The target was an HTH TetR-type domain-containing protein from Clostridiaceae: MPKITEETKRERIDLILSHAFKVFSDKGYSNTSIDDIVKSSGVSKGGIYTYFKSKEEIFLAIAEERMTNRKRLIESFHSTMTSKEKLTAYIKWILNWVLDEKNMLQIKFTFEFWSVTSRNDTIKAFALERYNQASTDLCSLLKEGVKNGEFRSDLDVDSTCYIILSSTDAIGFYTGIMELKATDSIINNLLNMILNNICEVL

The starting binder was a nanobody (VHH): QVQLVESGGGLVQVGGSLRLSCVVSGSKFRLKRVGWYRQAPGKRREMVADIRAVGLTDYAGSVKGRFTISRDNAKKTSYLQMNNVKPEDTGVYYCRLSFGREYWGQGTQVTVSS

Here is the predicted structure of the unmutated complex.
């Protein structure tokens, strides 16, 4: 078949992104050229430019497709779960993910994505959009818990959301980037610190 | 601030055609994914069609072959071409724009009459 089918196009794009992901994670954004992606993927420079106008577009496509998506987790929660159960599942899922050695390359990419925001306004704008979605989703979960009486009525939801998001990310930085070993109990200890602070005593 | 405005809804006869438009302001449209969703009365909002920044498309099984999603990056606009419409296509159609964060339009009503 001489014309490109939707499936063939999808396979070509996935090939480009999988190889670019590895190169960006290994060399960093600034040190990666289109030629590095050509060499890794076997796709010609022209073949890459059929789908992506720049290195920046490739990097952002990887961020959208391959970085963790906490929204899908929150959307998967059953209506029968309590807010405490949802928050526990949320924190456990994120920490199990960042502590799993299989995800080390994705952790490196994630911190590269964040570090690039200091020098690239377009990437910064997309990083902030990702944070705003994660923050909105988690804040809604916390507000539900306050409304239904599971979480204390005076909870500062915005501050708590900021702390939860930043704490889980920082654990990923310590373990994945700095290669500091987390203790076996770190997930339960963080959960207890958070839940003891936010839940109603009774 | 990002705004999405849907248009082109209205009354259409069974088997007919209609083209919906979603005009986007205040974003980097070219780099974002666009989705079309619909909600019938008493039902949850469901995905109809999706188009990625790179132009890859996905469709709900119920509309595959009948609907076509497209985008015009210069006009910051997505289109949903609805052909051979059926009564079950009746509902409010929403445009969704996303990259990490999602934005929604206010919707446009489509009513399929016999």

The site lay almost entirely on helices. It took in the target's Glu6, Lys9, Arg10 and Ile13 near the N-terminus, a middle stretch from Tyr51 to Lys71, and a later one from Thr122 to Thr136, mixing charged side chains with hydrophobic ones. Residues are numbered sequentially along each chain, without an antibody numbering scheme.

Every structure and binding outcome here came from computation, and none was measured. Each variant carried one swap and was compared with the template, meaning the best design up to that point.

## Variant 1: Thr57 to Leu

The first swap replaced Thr57 in the binder's CDR2 with Leu. The starting nanobody could not be placed reliably on the target, so the threonine had no known partners. The result was a predicted loss. The variant's placement was just as uncertain, leaving no contacts to explain the difference.

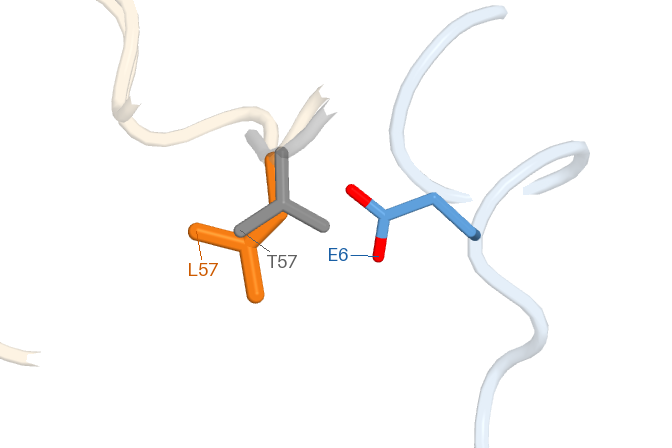
Thr57 to Leu is shown with target Glu6, with the old side chain gray, the new one orange and the target blue, as in all the close-ups. Each close-up shows one of several predicted models, with close polar atoms joined by dashes; the text counts only contacts that most of the models share.

## Variant 2: Asp58 to Glu

Next door in CDR2, Asp58, also without assignable contacts, was lengthened to Glu. Predicted binding stayed about the same. Glu58 formed a salt bridge with the target's Arg10, a sensible pairing of charges, but it brought no clear advantage and Asp58 stayed.

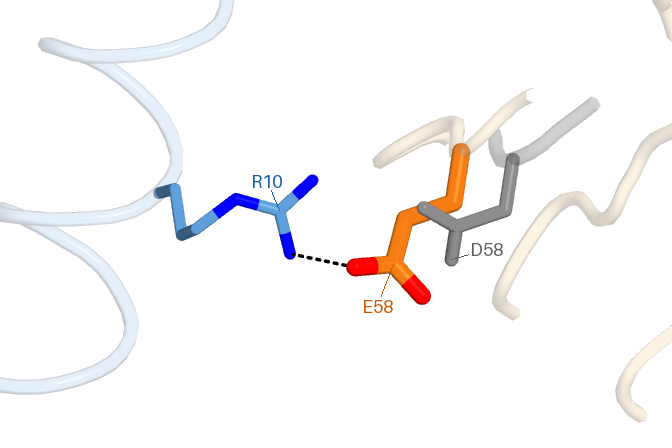
Asp58 to Glu is shown with target Arg10.

## Variant 3: Ser98 to Thr

In CDR3, Ser98 became Thr, which kept the hydroxyl and added a methyl group. The serine's contacts were likewise unknown. This swap was computed to be strongly favorable, and the variant became the template.

The nanobody now had a credible pose, yet Thr98 only grazed the target's Glu64, too little to explain such a gain. A β-branched residue restricts the backbone, so it may have steadied CDR3 in a shape that suited the site.

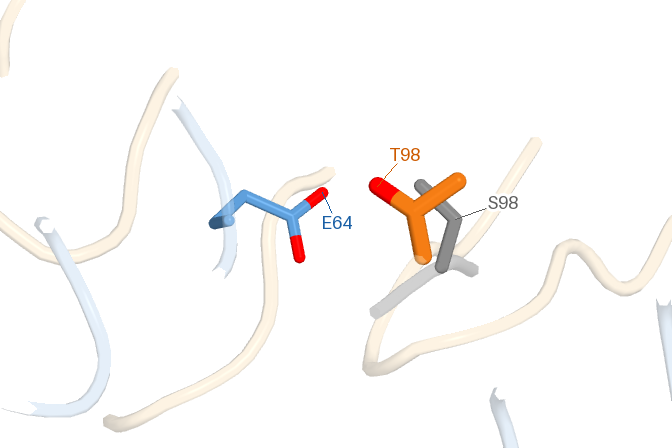
Ser98 to Thr is shown with target Glu64.

## Variant 4: Thr57 to Leu

Thr57 to Leu was tried on the new template. Here the threonine hydrogen-bonded through its backbone to the target's Glu6 and Arg10, and through its side chain to Glu6. The swap was predicted to weaken binding sharply, and the pose became unreliable. Leucine has no hydroxyl to offer Glu6, which may have mattered in this template, though that need not make the bond essential in general.

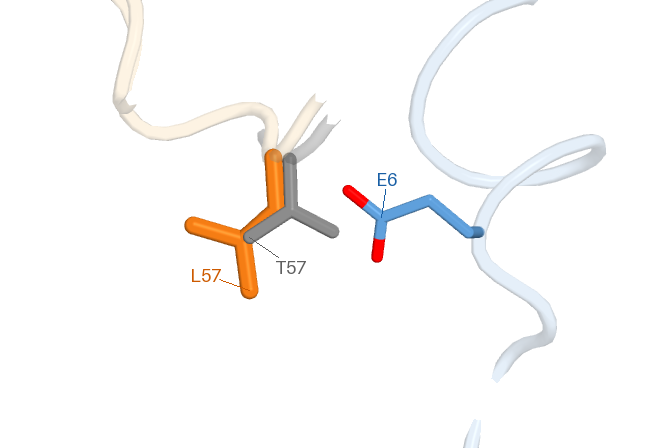
Thr57 to Leu is shown in the Thr98 background with target Glu6.

## Variant 5: Arg101 to Tyr

Arg101 in CDR3, which lay against the target's Glu129, Asn132 and Gln133, was changed to Tyr. A large predicted loss followed, with no dependable pose. A long, flexible, positive side chain probably suited this polar, acidic helix face better than a rigid ring did, although the arginine had shown no salt bridge.

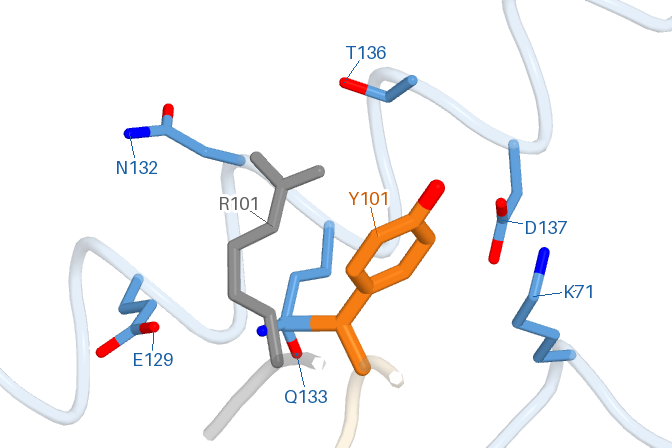
Arg101 to Tyr is shown with target Lys71, Glu129, Asn132, Gln133, Thr136 and Asp137.

## Variant 6: Arg30 to Ala

In CDR1, Arg30 rested against the target's Lys53 and formed a salt bridge with its Glu57. Trimming it to Ala was predicted to be very harmful. The binder no longer settled into a clear position. Alanine removed both the charge and the reach, so either could have been responsible.

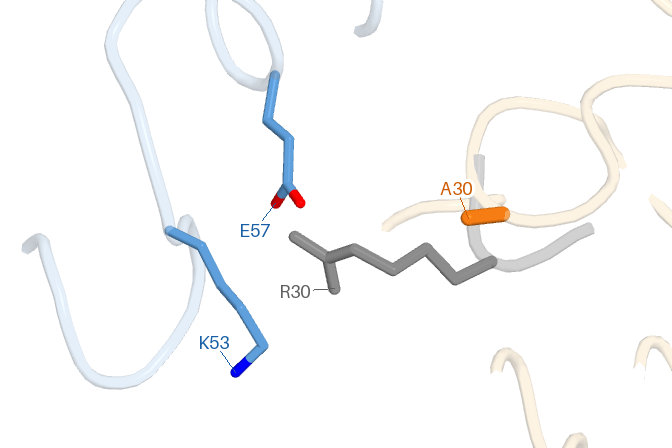
Arg30 to Ala is shown with target Lys53 and Glu57.

## Variant 7: Phe99 to Leu

Phe99 in CDR3 sat against the target's Ala125 and Phe126, and was replaced with Leu. This was computed to be highly unfavorable.

Leu99 still met Phe126, but it touched the target's Glu64 in place of Ala125, and the binder's Lys28 lost contact with target Thr122. Being hydrophobic was apparently not enough. The broad, flat ring probably covered this patch better and helped hold the neighboring CDR1 against the same helix.

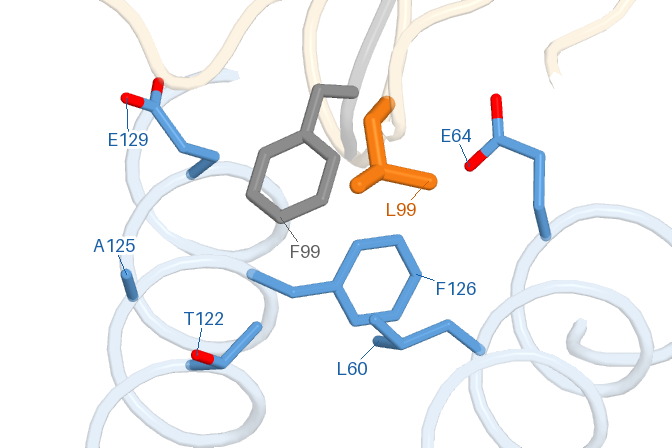
Phe99 to Leu is shown with target Leu60, Glu64, Thr122, Ala125, Phe126 and Glu129.

## Variant 8: Arg30 to Met

The binder's Arg30, with its contacts to target Lys53 and Glu57, was next exchanged for Met. Predicted binding fell steeply, and no trustworthy pose emerged. Methionine keeps much of arginine's length but is uncharged. Taken with the alanine result, this pointed to the salt bridge with Glu57 as the likely contribution.

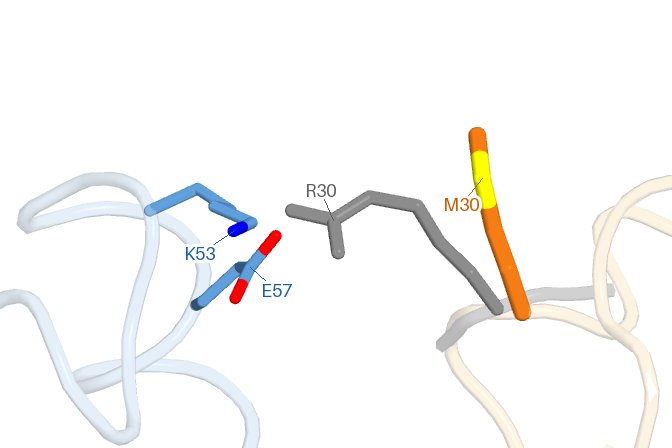
Arg30 to Met is shown with target Lys53 and Glu57, with the variant laid onto the earlier design's pose.

## Variant 9: Arg101 to Ser

The binder's Arg101, which spanned target Glu129, Asn132 and Gln133, was shortened to Ser. The swap was predicted to be harmful, though less so than tyrosine.

Ser101 reached only Glu129, and the interface rearranged. The binder's Leu31 and Lys32 gained contact with target Phe126, and Lys32 formed a salt bridge with Glu129. Meanwhile, binder Lys28 left target Thr122, binder Phe99 left target Ala125, and binder Tyr103 lost its hydrogen bond to Glu129. A small polar residue seemed to fit, but the new contacts did not make up for the missing ones.

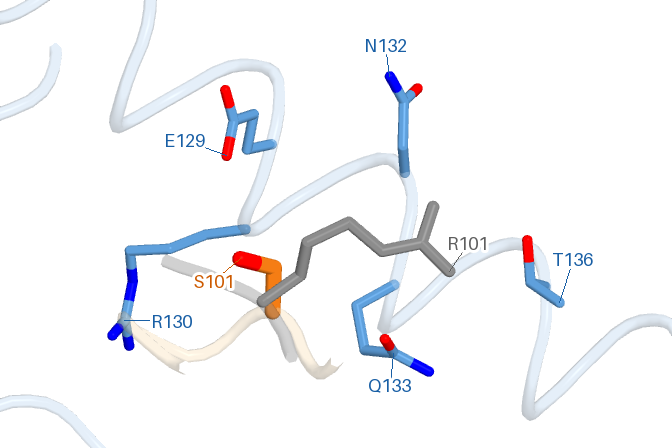
Arg101 to Ser is shown with target Glu129, Arg130, Asn132, Gln133 and Thr136.

## Variant 10: Gly55 to Glu

Gly55 in CDR2, whose backbone hydrogen-bonded to the target's Lys9, became Glu. The outcome was a large predicted loss, and the binder's placement turned uncertain. An acid beside a lysine looks attractive, but glycine can adopt backbone angles that other residues resist, and this turn may have needed them.

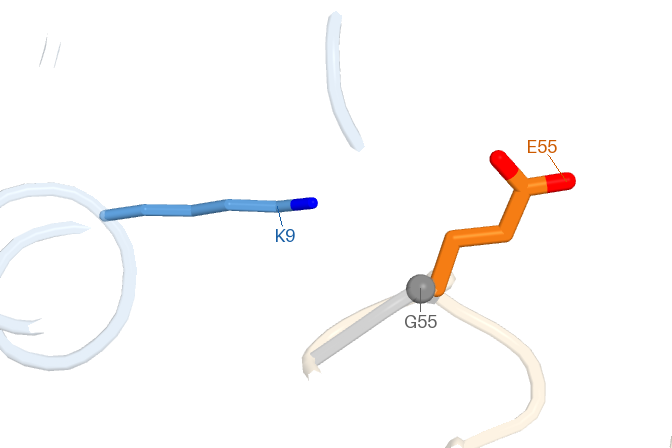
Gly55 to Glu is shown with target Lys9.

## Variant 11: Gly100 to Leu

Gly100 in CDR3 lightly brushed the target's Glu64, Phe126, Glu129, Arg130 and Gln133. Putting Leu there was predicted to weaken binding greatly. No reliable pose remained. Those glancing contacts probably marked a tight spot where the loop passed close to the helices, with little room for a bulky side chain.

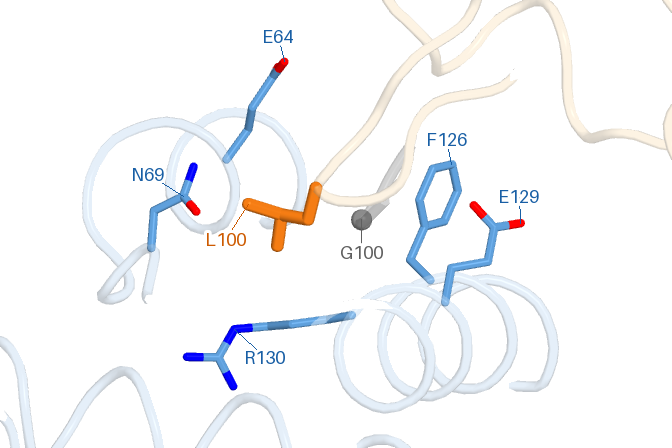
Gly100 to Leu is shown with target Glu64, Asn69, Phe126, Glu129 and Arg130.

## Variant 12: Lys32 to Ser

Lys32 in CDR1, which had no consistent contact with the target in the template, was swapped for Ser. This gave a predicted gain, and the variant became the template, carrying Ser32 and Thr98.

Ser32 made no lasting contact either, but the binder's Phe99 now also lay against target Glu129. The effect was presumably indirect, with the shorter side chain perhaps leaving CDR3 room to settle.

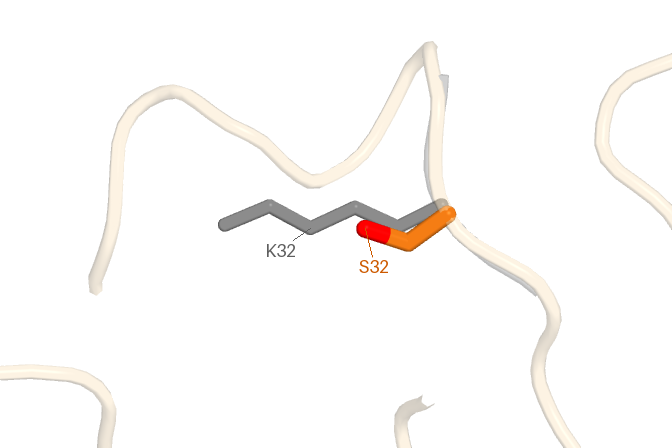
Lys32 to Ser is shown with no target residue close enough to be drawn.

## Variant 13: Arg101 to Ile

In this template the binder's Arg101 touched target Glu129 and Gln133. Its replacement with Ile was computed to be strongly unfavorable, and the pose could no longer be trusted. All three substitutions here had removed the charge and lowered predicted binding, the two bulky ones most. The position seemed to favor a long basic residue and to tolerate hydrophobic bulk poorly.

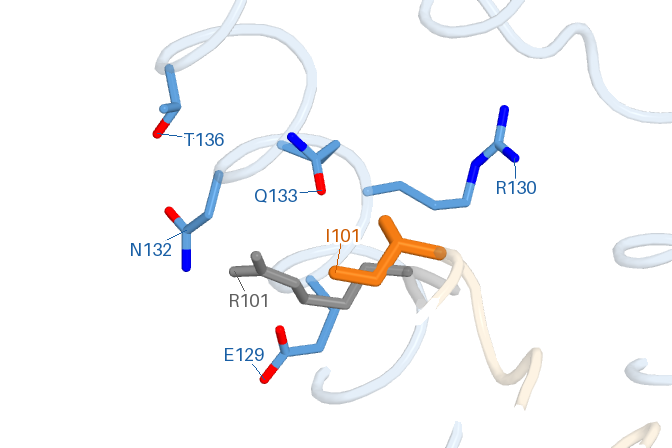
Arg101 to Ile is shown with target Glu129, Arg130, Asn132, Gln133 and Thr136.

## Variant 14: Thr57 to Leu

Thr57 to Leu came up again, with the binder's threonine still making its hydrogen bonds to target Glu6 and Arg10. This time the swap was predicted to be harmless, though no improvement, and Thr57 stayed.

Leu57 kept both backbone hydrogen bonds and leaned on Glu6 in place of the side-chain bond. The hydroxyl therefore looked dispensable here. Ser32 was the only difference from the earlier attempt on the Thr98 template, so it may have made the pose more forgiving.

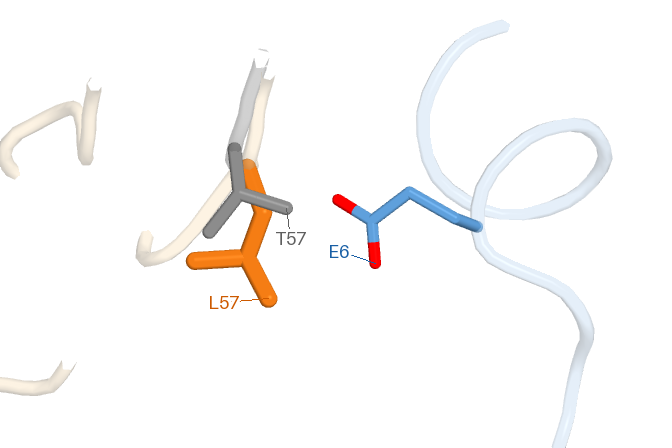
Thr57 to Leu is shown in the Ser32 and Thr98 background with target Glu6.

## Variant 15: Val54 to Tyr

Val54 in CDR2, which nestled against the target's Ile13 and Phe52, was enlarged to Tyr. The swap was predicted to strengthen binding and was kept.

Tyr54 retained both contacts, added the target's Tyr51 and Ala61, and hydrogen-bonded to its Glu65. Valine had probably underfilled this hydrophobic pocket, whereas tyrosine offered a ring to occupy it and a hydroxyl for the acid at its edge.

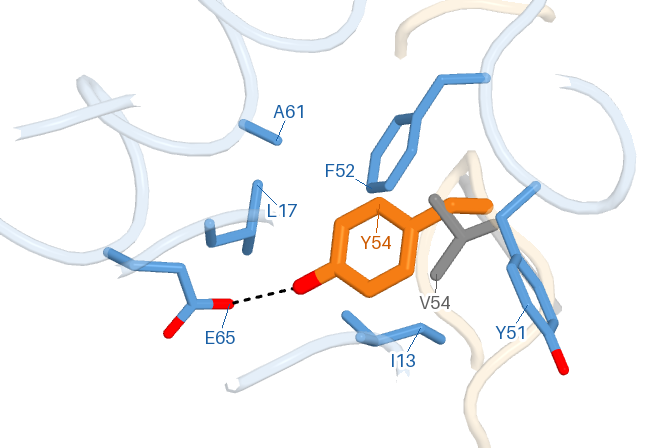
Val54 to Tyr is shown with target Ile13, Leu17, Tyr51, Phe52, Ala61 and Glu65.

## The final design

The best design overall combined Lys32 to Ser, Val54 to Tyr and Ser98 to Thr: QVQLVESGGGLVQVGGSLRLSCVVSGSKFRLSRVGWYRQAPGKRREMVADIRAYGLTDYAGSVKGRFTISRDNAKKTSYLQMNNVKPEDTGVYYCRLTFGREYWGQGTQVTVSS

It showed a large predicted gain over the start, although confidence in its modelled interface was only moderate.

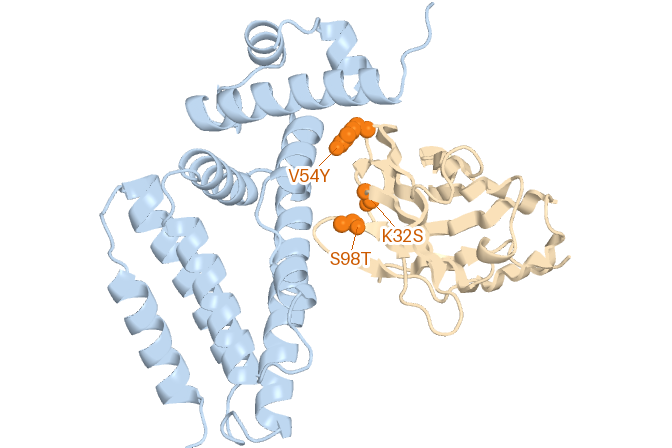
The whole final complex is shown with the target pale blue, the binder pale orange and the side chains that differ from the start as orange spheres.

## What the target wants

The predictions favored an interface shared among all three CDRs. It had two aromatic anchors: binder Tyr54 in the pocket around target Ile13, Tyr51 and Phe52, and binder Phe99 on target Ala125 and Phe126. Long basic residues were preferred near the target's acids, with binder Arg30 paired to Glu57 and binder Arg101 lying along Glu129 and Gln133.

At the target's N-terminal helix, binder position 57 supplied backbone hydrogen bonds, with Thr the safer choice across templates, and either acid at binder position 58 could pair with Arg10. Other modelled contacts were never tested by a swap, including binder Leu56 against target Ile13 and binder Arg52, which paired with target Glu65 but sat near the like charge of Arg10.

The predictions also favored residues that probably shaped the binder's loops: Thr98, a small Ser32, and glycines at 55 and 100. They argued against replacing those glycines with large side chains, removing the charge at binder position 30 or 101, or trading the ring at 99 for leucine.